# Substitutions in a minibinder against a peptidase S24/S26A/S26B/S26C domain-containing protein

The target is a peptidase S24/S26A/S26B/S26C domain-containing protein.

Target sequence: MGWATGYITKLRAGQVVSFRPRGNSMSPRIESGQLCTVEPVDPRDIRPGDIVLCKVRGTEYLHFVKSVQDGRFQIGNNRGHINGWVGQNAIFGRLVRVEA

Starting binder: QKIKKKIQKIFKKLTSKEWKKLIKTIKKIYKKAFKIIKKAPKKIAKILAKILKAIIEFIQKILKPFYSKEADELNDVLDNMLNLLQAFLEENNQ

All structures and binding changes described here are computed predictions, not measurements.

## Helix 4 and the target's loops

The Asn83Asp + Gln86Lys mutant should bind the target far less avidly than the starting design, which remains the incumbent. In the starting binder, both helix 4 residues lie against target Arg22, and Asn83 also touches target Trp3 and hydrogen-bonds to the Arg22 backbone. The candidate cannot be placed reliably, but aspartate lacks the amide hydrogen-bond donor, and lysine may be repelled by the arginine.

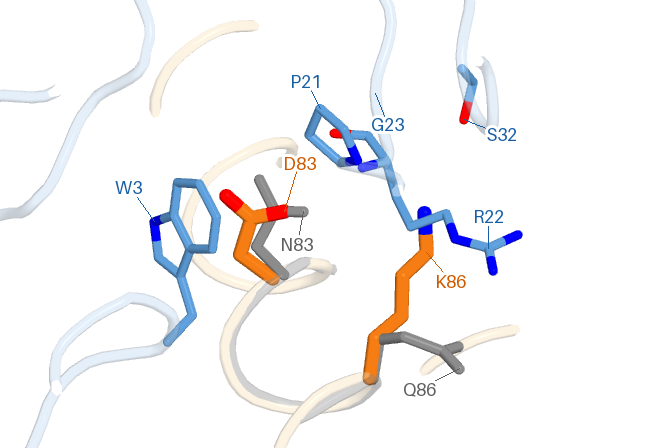
Asn83Asp + Gln86Lys laid onto the earlier pose near target Trp3 and Arg22, with old side chains gray, new ones orange and target residues blue. These views use one predicted model apiece and draw its polar contacts as dashes; the text goes by what most predictions agree on, which may be fewer bonds.

In terms of predicted binding, Asn80Thr + Leu84Lys is neither a gain nor a loss, and the incumbent stays. On binder helix 4, Thr80 settles against target Thr59, which asparagine only grazed. Lys84 gives up leucine's packing with target Gly2 and Trp3. The changes may offset each other, or both may matter little.

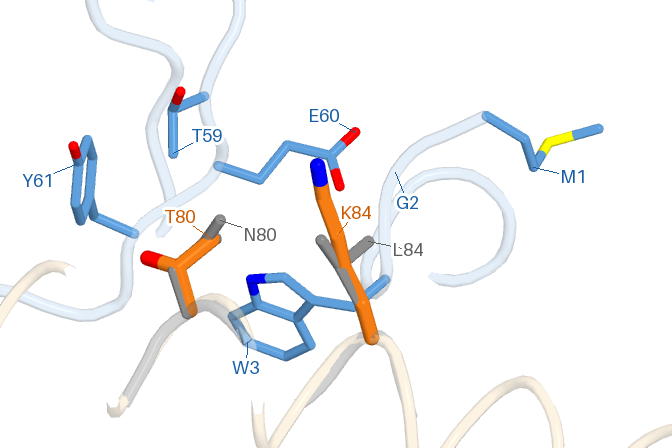
Asn80Thr + Leu84Lys beside target Gly2, Trp3 and Thr59.

Following Asp72Lys + Asp79Asn, the modelled complex shows severely impaired binding. Binder Asp72, on helix 4, rested against target Arg79, whereas lysine finds no lasting partner. Binder Asp79 hydrogen-bonded to the backbone of target Asn24 and Ser25 and to the serine side chain, but asparagine merely leans on target Arg22 and Gly23. The binder shifts, suggesting that one or both carboxylates hold it in register.

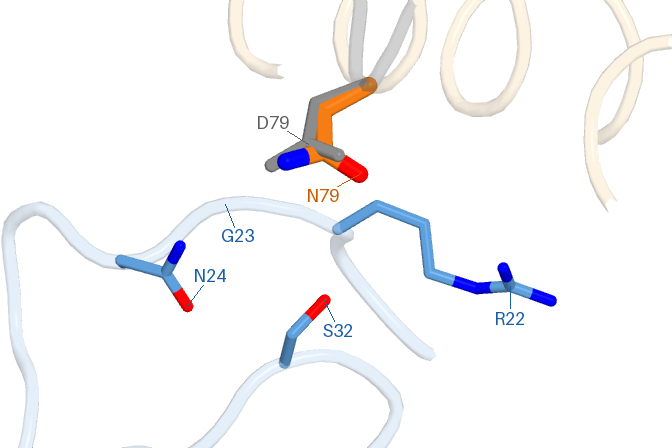
Asp79Asn near target Arg22, Gly23 and Asn24, with the old binder laid onto the new pose.

The Asp72Glu + Asp79His + Ala87Ile mutant should bind far less avidly than the incumbent. No dependable pose emerges for these helix 4 substitutions. Histidine is probably a poor replacement for a compact carboxylate at the target's Asn24–Ser25 backbone, although the longer acid near target Arg79 or the added bulk near target Trp3 could contribute.

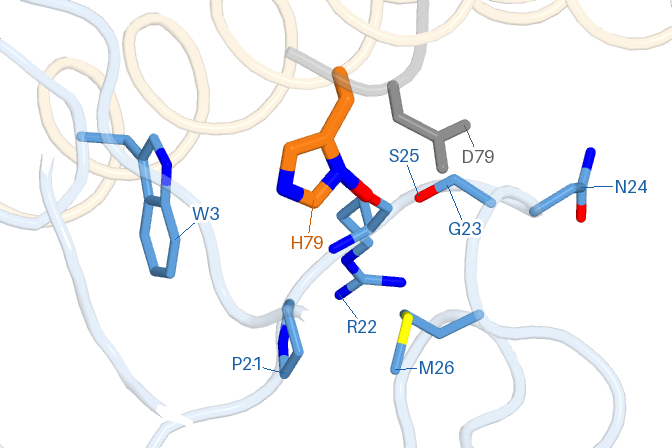
Asp79His beside target Gly23, Asn24 and Ser25.

## Helix 3 and the adjacent helices

For predicted binding, Gln60His + Leu84Phe is a step backward from the incumbent. On binder helix 3, His60 hydrogen-bonds to target Asn24, which glutamine only brushed. Phe84 keeps contact with target Gly2 but loses Trp3. Since lysine at position 84 also largely loses Trp3 without an overall penalty, the contacts do not clearly explain this result.

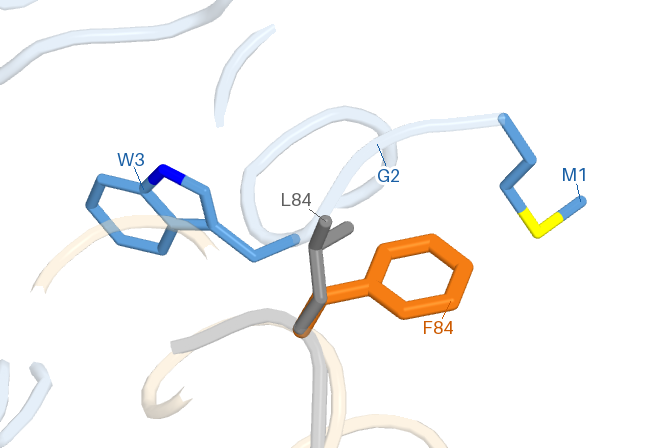
Leu84Phe beside target Met1, Gly2 and Trp3.

Following Gln60Arg + Leu82Lys, the complex is predicted to show sharply impaired binding. Binder Arg60 lies against target Asn24, while Lys82 on helix 4 stays, like leucine, at the fringe of target Arg22 and Gly23. Little changes in the contacts, but added positive charge near Arg22 is a plausible cost.

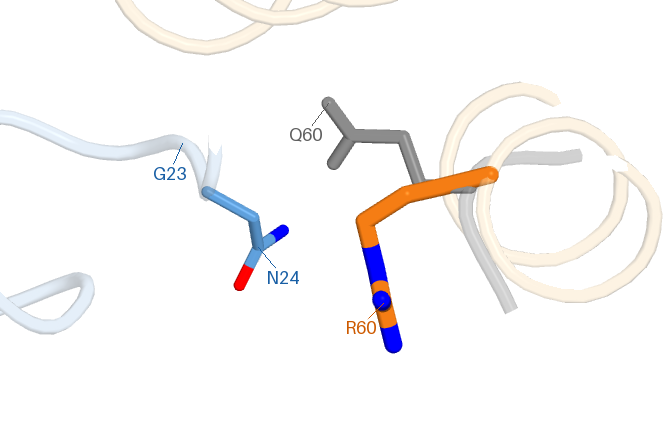
Gln60Arg beside target Gly23 and Asn24.

The Lys53Met + Gln60Glu mutant should bind more avidly than the incumbent, and takes its place. Methionine removes a helix 3 charge close to target Arg22, and binder Glu57 now forms a salt bridge with that arginine. Binder Glu60, like glutamine, only skims target Gly23 and Asn24. Both substitutions make the helix less positive, which probably suits this surface, though their effects are not separated.

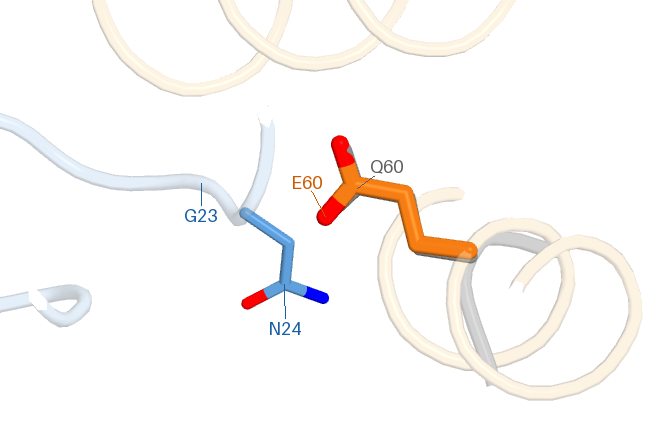
Gln60Glu beside target Gly23 and Asn24.

In terms of modelled binding, Phe34Trp + Ile62Val + Asn75Ile is an improvement and becomes the incumbent. Binder positions 34 (helix 2) and 62 (helix 3) have no persistent target contact before or after. On helix 4, Ile75 keeps asparagine's contacts with target Ser25 and Arg79 and adds Asn24, to which binder Glu60 now hydrogen-bonds. The branched nonpolar side chain may fill this space better, but the other substitutions could act through the binder's fold.

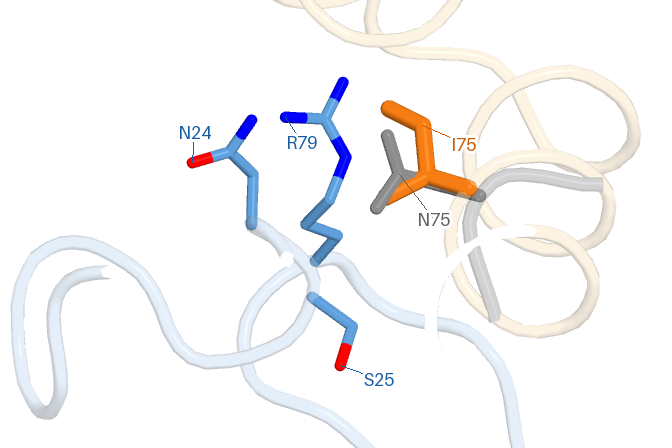
Asn75Ile among target Asn24, Ser25 and Arg79.

## The polar center and its surroundings

Following Asp76Trp + Asp79Tyr, the modelled complex shows greatly impaired binding. Binder Asp76, on helix 4, hydrogen-bonded to target His63, Asn77 and Asn83, whereas tryptophan only rests on target Ser25. Binder Tyr79 hydrogen-bonds to target Asn24 but loses aspartate's hold on the loop backbone. The binder moves, consistent with large rings fitting poorly where small acids sat.

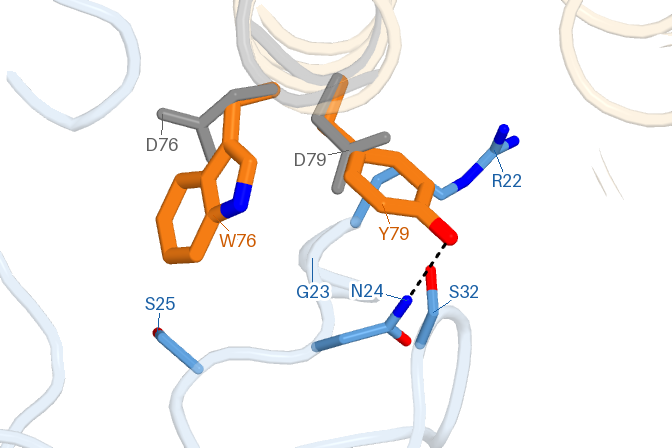
Asp76Trp + Asp79Tyr near target Arg22 through Ser25, with the old binder laid onto the new pose.

The Lys64Glu + Phe66Glu + Asn83Trp mutant should bind much less avidly than the incumbent. Binder positions 64 (helix 3) and 66 (the following loop) retain their backbone hydrogen bonds to target Arg79. Binder Trp83 keeps the bond to the target Arg22 backbone and reaches target Tyr61 and His63, but binder Glu60, Asp72 and Ile75 each lose an interaction. The indole may crowd the interface, though the new acids could also be responsible.

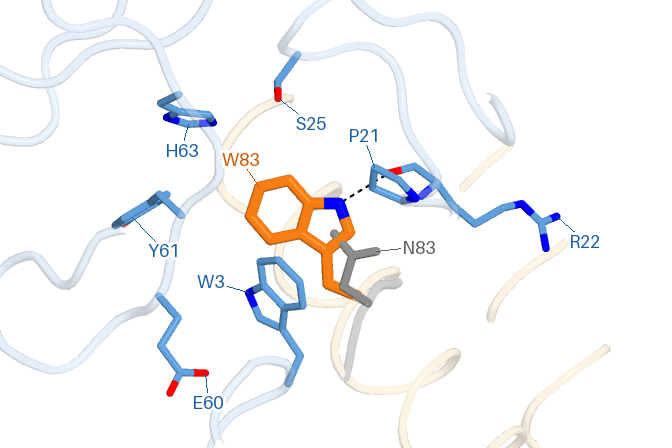
Asn83Trp among target Trp3, Pro21, Arg22, Tyr61 and His63.

For predicted binding, Lys64Gln + Asp72Tyr is a large step backward. Binder Gln64 loses the backbone hydrogen bond to target Arg79. Binder Tyr72 lies against that arginine and target Gly80, but gives up aspartate's salt bridge to Arg79 and backbone hydrogen bond to target Asn77. Binder Tyr67 and Ile75 also leave Arg79, so the acid may help organize the packing around it.

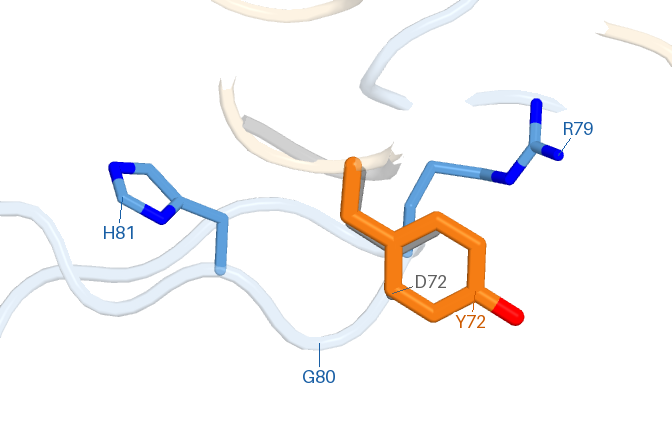
Asp72Tyr beside target Arg79, Gly80 and His81.

Following Glu73Thr + Asp76His, the complex is expected to show heavily impaired binding. Both original helix 4 residues lay against target His81, and the candidate has no trustworthy pose. Histidine probably cannot reproduce the hydrogen bonds of binder Asp76 to target His63, Asn77 and Asn83, although threonine's share of the loss is unknown.

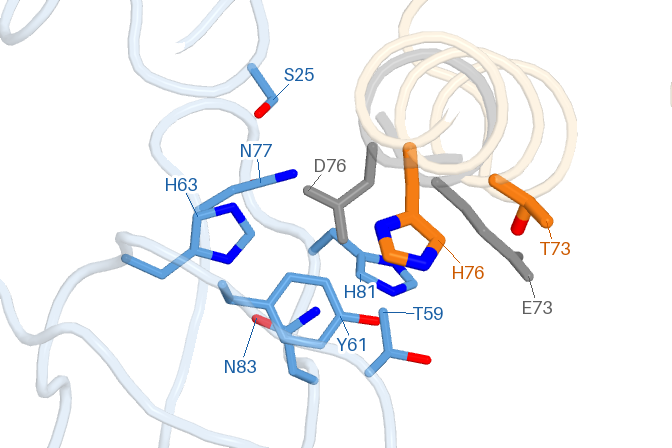
Glu73Thr + Asp76His near target His63, Asn77, His81 and Asn83.

## The connecting loop and the interface edges

The Glu57Asp + Glu73Asp + Leu84Ile mutant should bind less avidly than the incumbent. Binder Asp57, on helix 3, forms a salt bridge with target Arg22, which glutamate only grazes in the incumbent, and binder Asp73 adds a hydrogen bond to target His81. However, Ile84 withdraws from target Gly2 and Trp3, and binder Asp72, Asp76 and Gln86 lose hydrogen bonds. The local gains may come at the expense of how helix 4 sits.

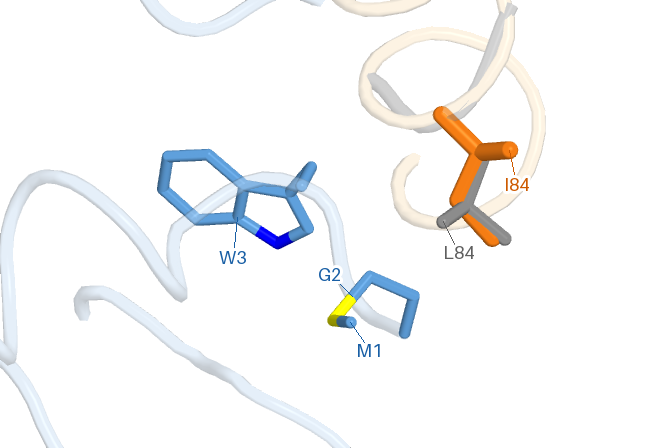
Leu84Ile beside target Met1, Gly2 and Trp3.

In terms of computed binding, Lys64Phe + Phe66Tyr is a step backward. Both binder positions keep their backbone hydrogen bonds to target Arg79. Phe64 gains packing with target Asn24 and Ser27, while binder Ile75 loses Asn24. The ring may simply displace an existing contact, and it removes a positive charge that could pair with target Glu31.

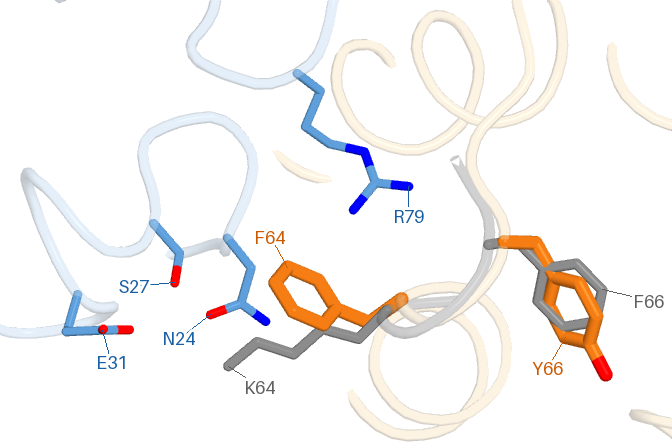
Lys64Phe + Phe66Tyr near target Asn24, Ser27, Glu31 and Arg79.

Following Lys46Ile + Phe66Ile, the modelled complex shows improved binding, and this candidate becomes the incumbent. Binder position 46, on helix 3, stays clear of the target, and Ile66 makes the same backbone hydrogen bond to target Arg79 as phenylalanine. The contacts do not explain the gain, which might reflect reduced positive charge or a better-settled loop.

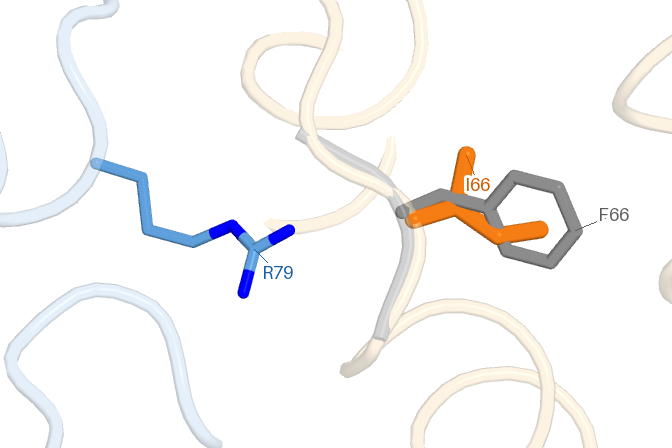
Phe66Ile beside target Arg79.

The Glu60Tyr + Tyr67Phe mutant should bind less avidly than the incumbent. Binder Tyr60 trades glutamate's hydrogen bonds with target Asn24 for simple packing. In the binder's loop, Phe67 lacks tyrosine's hydroxyl and slips away from target Arg79. Binder Lys64 also loses its salt bridge to target Glu31, so either polar group may support a wider network.

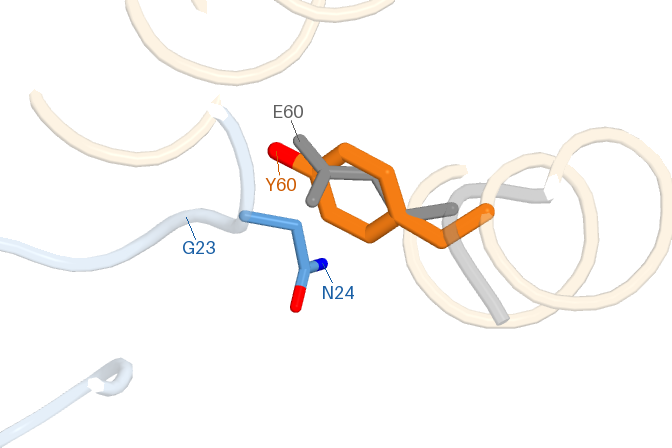
Glu60Tyr beside target Gly23 and Asn24.

For predicted binding, Glu73Asp + Ala87Arg is a step backward from the incumbent. Binder Asp73 still touches target His81. On helix 4, Arg87 keeps alanine's contact with target Trp3 and adds Met1 and a hydrogen bond to the Gly2 backbone, but binder Gln86 loses its bond to the target Arg20 backbone. Arginine's bulk or charge may be costly, although Glu73Asp appears in both this and an earlier unfavorable candidate.

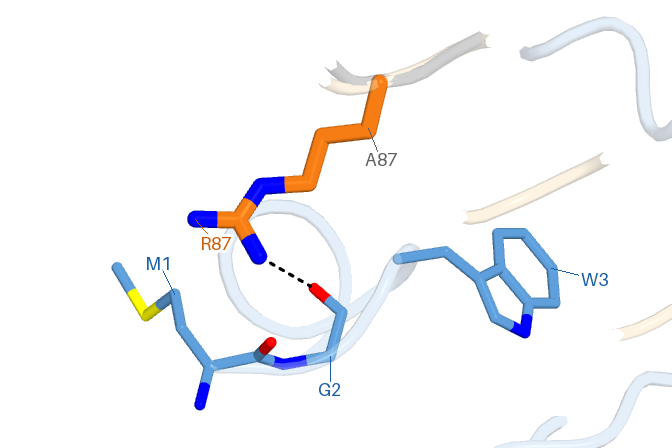
Ala87Arg beside target Met1, Gly2 and Trp3.

## The assembled interface

The best design carries Phe34Trp + Lys46Ile + Lys53Met + Gln60Glu + Ile62Val + Phe66Ile + Asn75Ile. It is predicted to bind far better than the starting design, with a confidently modelled interface.

Final binder: QKIKKKIQKIFKKLTSKEWKKLIKTIKKIYKKAWKIIKKAPKKIAIILAKILMAIIEFIEKVLKPIYSKEADELIDVLDNMLNLLQAFLEENNQ

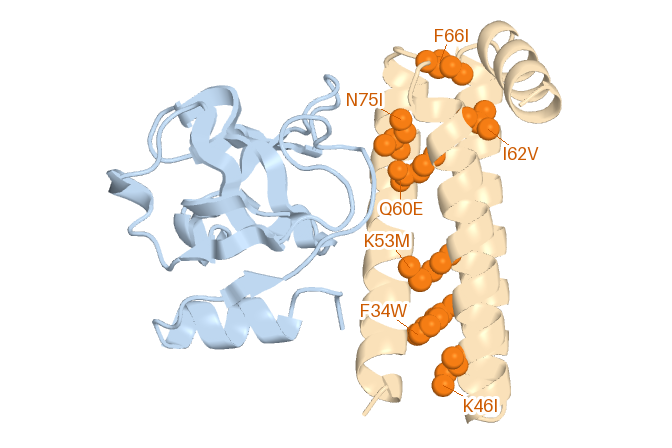
The final complex, with the target pale blue, the binder pale orange and side chains that differ from the start as orange spheres.

The predictions favor a binder whose helix 4 presents small polar side chains to the target's loops: Asp72 to Arg79, Asp76 to Asn77 and Asn83, Asp79 to the Asn24–Ser25 backbone, and Asn83 and Gln86 to Arg22. Every candidate that alters one of these has far weaker predicted binding, although none alters it alone. Modest nonpolar residues complete this face, with binder Ile75 against target Asn24, Ser25 and Arg79, and binder Leu84 and Ala87 against target Trp3.

Beside helix 4, the predictions favor binder Glu57 toward target Arg22, Glu60 toward target Asn24, Lys64 toward target Glu31, Tyr67 against target Arg79, and a neutral residue at position 53. They disfavor added positive charge near the target's arginines and bulky rings in place of the central aspartates, and extra contacts are a poor trade when they disturb the existing hydrogen bonds.